User: The target is thioredoxin: MASNVTDKSFEEEVLKSDLPVLVDFWAEWCSPCRMLTPIIEEISKDLESKVKVLKMNIDENPEIPSKYGIRSIPTVMLFKNGEQKDTKVGLHQKNSLIEWINNNI

The starting nanobody, numbered sequentially along its chain: EVQLVESGGRLVRTGGSLRLSCAASGFTFSDYEMGWFRQAPGKEREVVAAINTDGSDPWHADFVKGRFTISRDNAKNTVYLQMNSLKPEDTAVYYCAARRFSGFYSLDPRDRYWGQGTQVTVSS

In silico complex, binder last:
Amino acid sequence: MASNVTDKSFEEEVLKSDLPVLVDFWAEWCSPCRMLTPIIEEISKDLESKVKVLKMNIDENPEIPSKYGIRSIPTVMLFKNGEQKDTKVGLHQKNSLIEWINNNI
Amino acid sequence: EVQLVESGGRLVRTGGSLRLSCAASGFTFSDYEMGWFRQAPGKEREVVAAINTDGSDPWHADFVKGRFTISRDNAKNTVYLQMNSLKPEDTAVYYCAARRFSGFYSLDPRDRYWGQGTQVTVSS
Repeated sequence: MASNVTDKSFEEEVLKSDLPVLVDFWAEWCSPCRMLTPIIEEISKDLESKVKVLKMNIDENPEIPSKYGIRSIPTVMLFKNGEQKDTKVGLHQKNSLIEWINNNI
Repeated sequence: EVQLVESGGRLVRTGGSLRLSCAASGFTFSDYEMGWFRQAPGKEREVVAAINTDGSDPWHADFVKGRFTISRDNAKNTVYLQMNSLKPEDTAVYYCAARRFSGFYSLDPRDRYWGQGTQVTVSS
């Protein structure tokens, strides 16, 4: 199950992580975000040793989404070695996301 | 050409019930996600409930869960908000909103259509 990350924990859990990190920006009222959730959970399990998967609720955590210019949800971002590597907006199928992750880690 | 017309807002007593309706025209209703927002005097507009295109995935804000129910009837181009166990804190102008489904949700309110609102007032 993907863990939550907050404005306060982002630096430690994402930027200082030894593994690449996938961050899913979402909100409860967002239907496509809820459709993406089971896909993200499967990816978290399938790639457990290769990528750390975290979720950030944008209603509860306004600072990081603003800093990274999140204008749409769901948005998933890949971080590696403290740097943002790439971003995908919207609902995507599992195979598409896995290919994208592997190409950027 | 796009119209969203809310109705059903009125004065009710605490503990009462209301059903709000929003009639939509000017677009293919079944392609749009629908939502209810509210705005009390001096407060920011806040999302109350939302529902996907076919009505299978309703969502309600925590402050109304168990009391309000969003639904839609695509044959009538109408979205509803059933409001039960009303409290004075529910007093607000309630707005219907529509957004075309695209697999993502823009955070810019200008990217959706809005109705003019219907006033709900809950007295002690």

Expert: Every structure and binding effect described here is computed, not measured.

User: Is the first candidate, Y105F/S106T/L107I, favourable or unfavourable for binding?

Expert: Strongly unfavourable, by prediction. In the starting CDR3, Y105 rests against target W29 and C30, L107 nestles among target W29, I58, I70, R71 and I73, and S106 makes little contact. The candidate cannot be placed reliably on the target, and no single swap can be blamed.

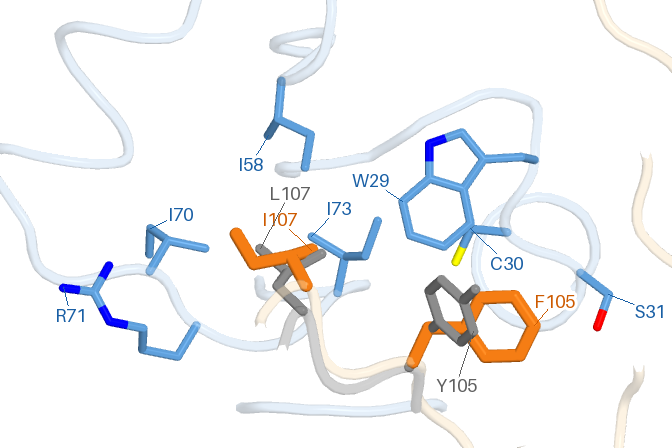
L107I and Y105F, with old side chains gray, new ones orange, and target residues including W29, C30, I58 and I73 blue. In every panel, a dashed line is a polar contact in that particular model; the text goes by what most predictions agree on, which may be fewer bonds.

User: Would dropping G103D from the panel mean missing a better binder?

Expert: Yes, it is predicted to bind better and becomes the parent sequence. D103 keeps glycine's backbone hydrogen bond with target L91 and now also packs against that residue, while binder E33, M34 and F101 gain contacts with target S31, W29 and P32, respectively. Replacing flexible glycine may steady the loop.

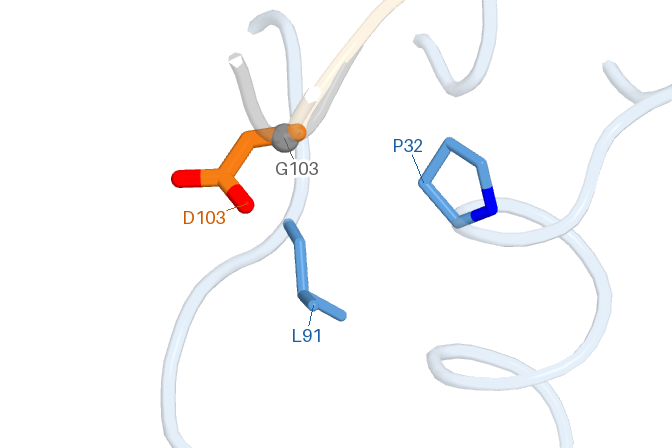
G103D beside target P32 and L91.

User: Does D103H give the target a stronger partner than the parent sequence?

Expert: No, a weaker one is predicted. Histidine keeps both interactions with target L91, but binder E33 loses its contacts with target W29 and S31, as binder V47, W59 and Y105 settle against W29. The larger ring may shift how the nanobody sits.

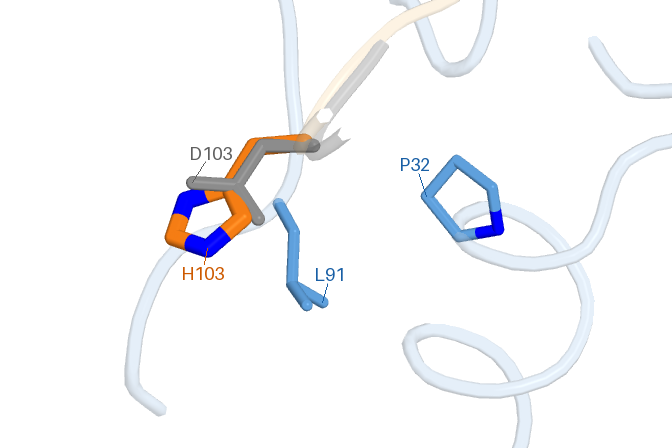
D103H beside target P32 and L91.

User: Classify F104H/Y105L/R112Y as affinity-enhancing, affinity-reducing or neutral.

Expert: Affinity-enhancing in the model, so all three join G103D in the parent sequence. H104 retains the contact with target V89 and adds S72. L105 keeps tyrosine's packing against target C30 and P32 and its backbone bond with I73, and also reaches W29.

Binder V47, W59 and L107 meet that tryptophan too, whereas Y112 only grazes it where R112 packed, and binder E33 loses its hold on target W29 and S31. A more hydrophobic surround for W29 may help, though the swaps' contributions cannot be separated.

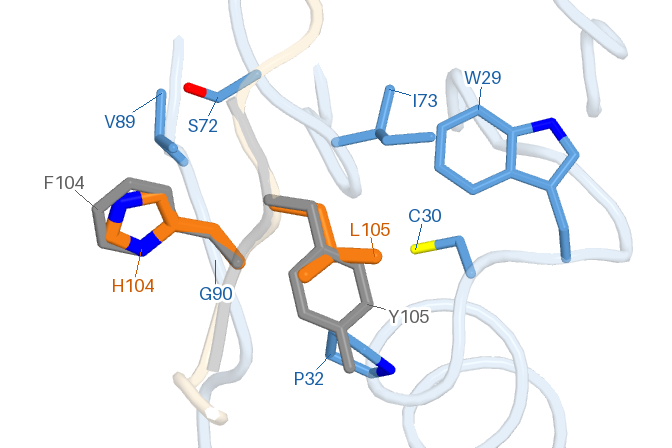
Y105L and F104H with target W29, C30, P32, S72, I73 and V89.

User: What is your best estimate: does S106R strengthen, weaken or preserve binding?

Expert: It weakens binding greatly, by this prediction. Serine and arginine both just brush target R71 and S72, so the contacts do not explain it. A positive charge near R71 might be repelled.

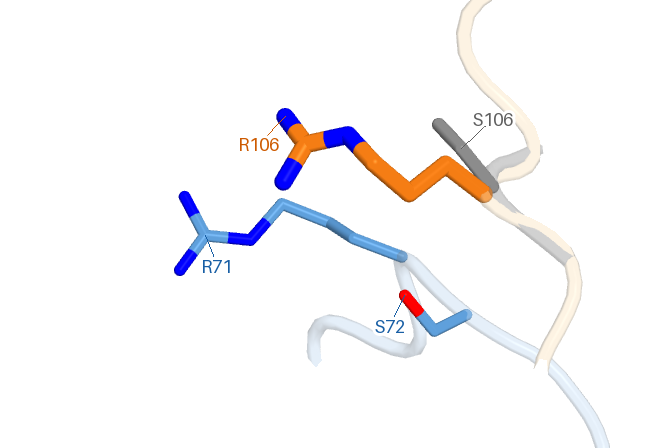
S106R near target R71 and S72.

User: Is D57Q favourable or unfavourable for binding?

Expert: Unfavourable, as computed. D57 in CDR2 forms a salt bridge with target R34. Glutamine still hydrogen-bonds to that arginine but lacks the charge, which probably explains the decline. Binder L105 also trades packing against target P32 for I73.

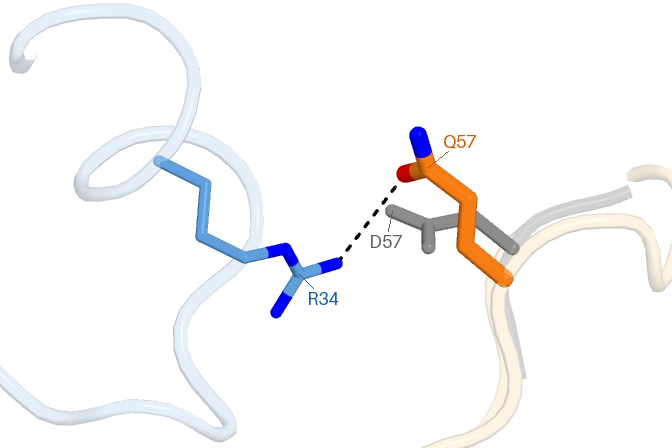
D57Q with target R34.

User: Would leaving out R99S mean missing a better binder?

Expert: Yes, predicted binding improves, and R99S enters the parent sequence. R99 in CDR3 only skims target W29, and serine makes no lasting contact, so no new interaction accounts for the gain. Removing a bulky, charged side chain may help the loop settle.

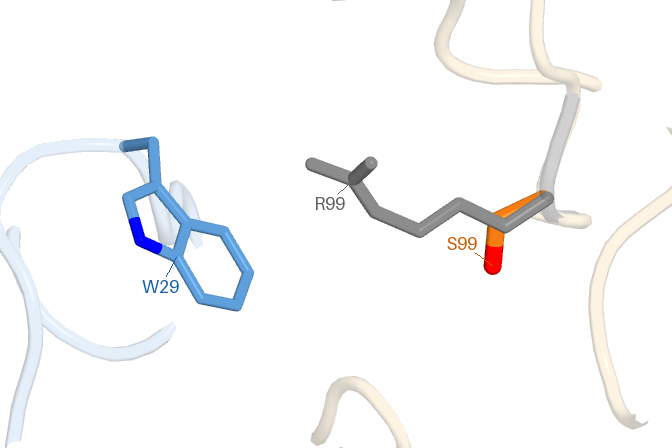
R99S near target W29.

User: Does D57W/L105G/D108K make a stronger partner?

Expert: No, a far weaker one is predicted, with no dependable bound arrangement. The swaps remove the charge paired with target R34, strip the side chain lying against target W29, C30 and P32, and reverse a charge near target R71. Any of these could contribute.

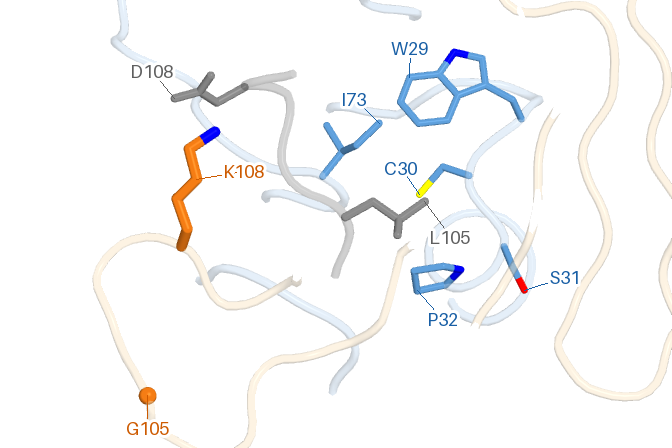
L105G and D108K laid onto the parent sequence's pose, with target W29, C30, S31, P32 and I73.

User: How would you classify the effect of E33T/H104Q/L107V on affinity?

Expert: Sharply affinity-reducing, by prediction. V107 keeps the backbone bond with target R71 but no longer reaches W29 or I70. Q104 exchanges packing against target S72 and V89 for a hydrogen bond to S72, and T33 in CDR1 loses a faint contact with target S31. Lost packing plausibly outweighs new contacts made by binder D57 and W59, but no swap is isolated.

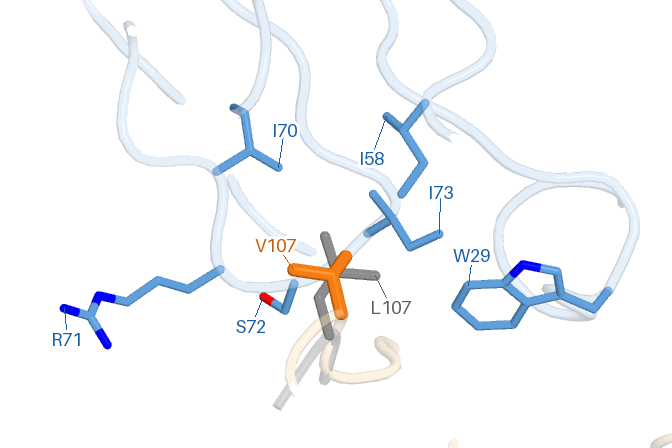
L107V among target W29, I58, I70, R71, S72 and I73.

User: Would you estimate that L107S strengthens, weakens or preserves binding?

Expert: It weakens it severely, in the model. Serine keeps the backbone bond with target R71 and adds hydrogen bonds to the backbone of I70 and R71, yet gives up leucine's packing against target W29, I58, I70, S72 and I73. Polar bonds apparently cannot substitute for filling this hydrophobic patch.

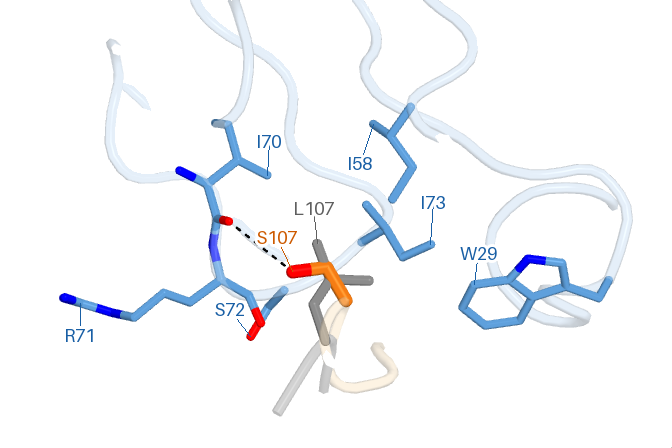
L107S among target W29, I58, I70, R71, S72 and I73.

User: State whether H104N is favourable or unfavourable.

Expert: Neither; it looks neutral in the prediction, and the parent sequence keeps H104. Asparagine lies against target S72 and V89 as histidine does, suggesting that a ring is unnecessary here.

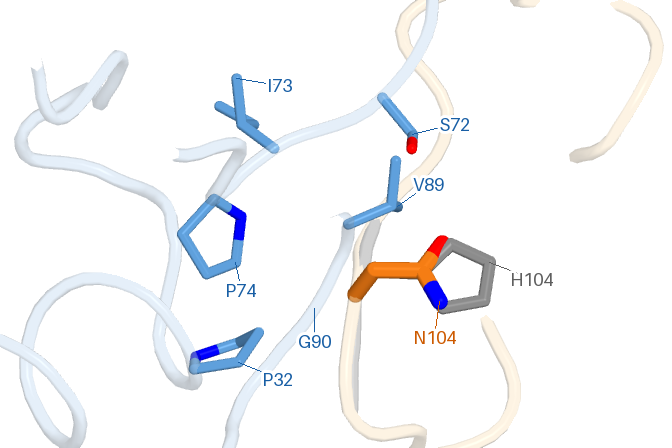
H104N with target residues including S72, P74 and V89.

User: If I drop D57T, do I miss a better binder?

Expert: No, drop it; predicted binding declines. The salt bridge with target R34 gives way to a glancing contact, and binder H104 loses its packing against target S72. As with glutamine, a neutral polar group seems a poor stand-in for aspartate.

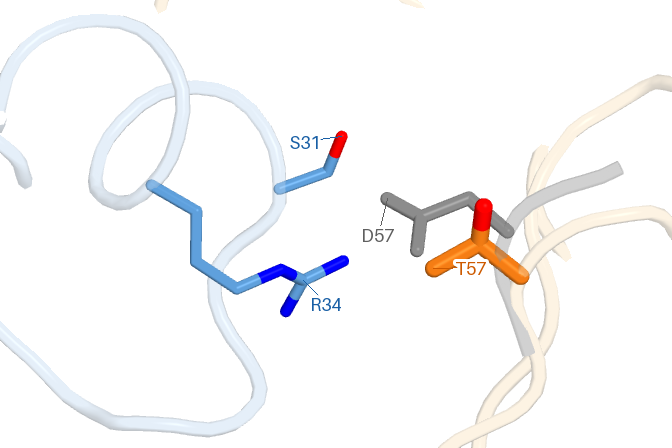
D57T near target S31 and R34.

User: Does S102Y offer the target a stronger partner?

Expert: No, a weaker one, as modelled. Tyrosine makes no more of target P32 than serine's light touch does. Binder D57 gains a hydrogen bond to target S31, but binder D103 and L107 lose packing against target L91 and S72, respectively. The extra bulk may disturb CDR3.

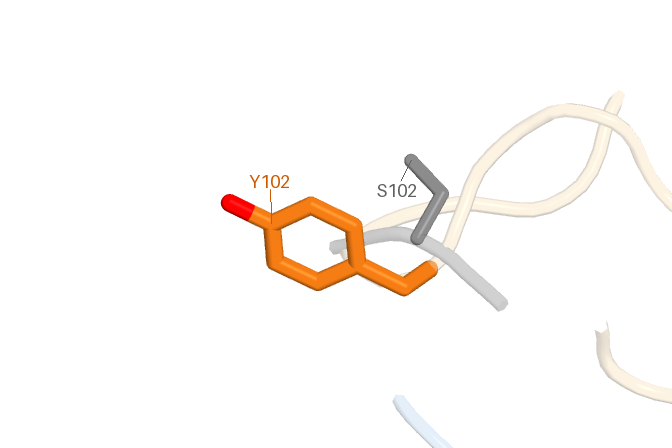
S102Y, with no target residue close enough to be drawn.

User: Is W59G affinity-enhancing, affinity-reducing or neutral?

Expert: Affinity-reducing, by computation. W59 in CDR2 leans on target E28 and W29, which glycine scarcely reaches. Binder D57 and P58 gain hydrogen bonds, but CDR3 loses packing against target L91, I70 and S72. The broad ring may help seat the whole nanobody.

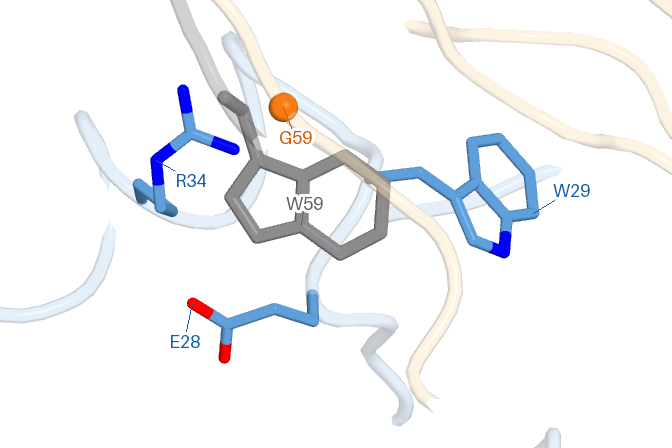
W59G with target E28, W29 and R34.

User: What is your estimate for D57P: is binding strengthened, weakened or preserved?

Expert: Greatly weakened, according to the prediction. Proline loses the salt bridge with target R34 and holds no stable contact in its place. It may also constrain the CDR2 backbone, which could explain why it fares worse than glutamine or threonine.

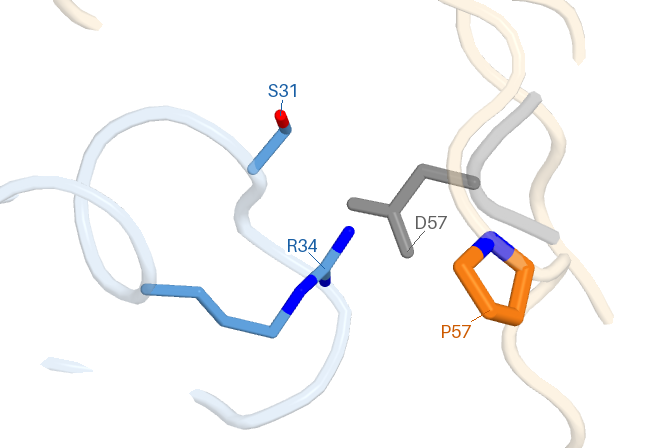
D57P near target S31 and R34.

User: Is F101L favourable or unfavourable for binding?

Expert: Neither; predicted binding is about the same, and F101 stays. Phenylalanine rests on target M35, while leucine has no persistent contact, so that interaction appears to contribute little.

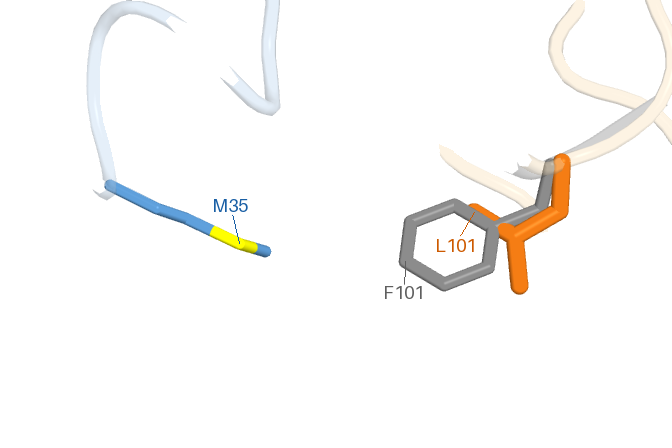
F101L near target M35.

User: Which design comes out best overall?

Expert: The one carrying R99S/G103D/F104H/Y105L/R112Y, which has a confidently modelled interface and is predicted to bind far better than the start: EVQLVESGGRLVRTGGSLRLSCAASGFTFSDYEMGWFRQAPGKEREVVAAINTDGSDPWHADFVKGRFTISRDNAKNTVYLQMNSLKPEDTAVYYCAASRFSDHLSLDPRDYYWGQGTQVTVSS

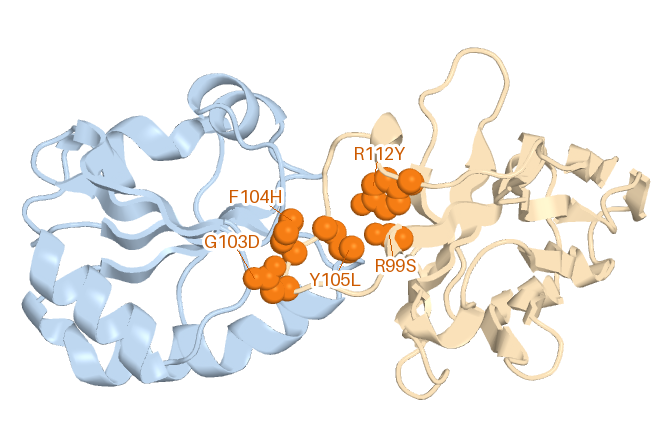
The whole final complex, with the target pale blue, the binder pale orange and side chains that differ from the start as orange spheres.

User: What does this target want from a binder?

Expert: The predictions favour a CDR3 whose backbone hydrogen-bonds to the target's, with binder 103, 105 and 107 meeting target L91, I73 and R71. Leucine at 107 covers the hydrophobic patch around target W29, I58, I70 and I73. Leucine also suits 105, though it arrives only alongside other swaps. Aspartate is preferred to glycine or histidine at 103, and serine to arginine at 99, while histidine or asparagine serves at 104, and phenylalanine or leucine at 101.

In CDR2, they favour negatively charged aspartate at 57, facing target R34, and tryptophan at 59, against target E28 and W29. They argue against neutral residues at binder 57, especially proline, losing the ring at 59, a small polar residue at 107, and replacing the lightly contacting serines at 102 and 106 with tyrosine and arginine, respectively.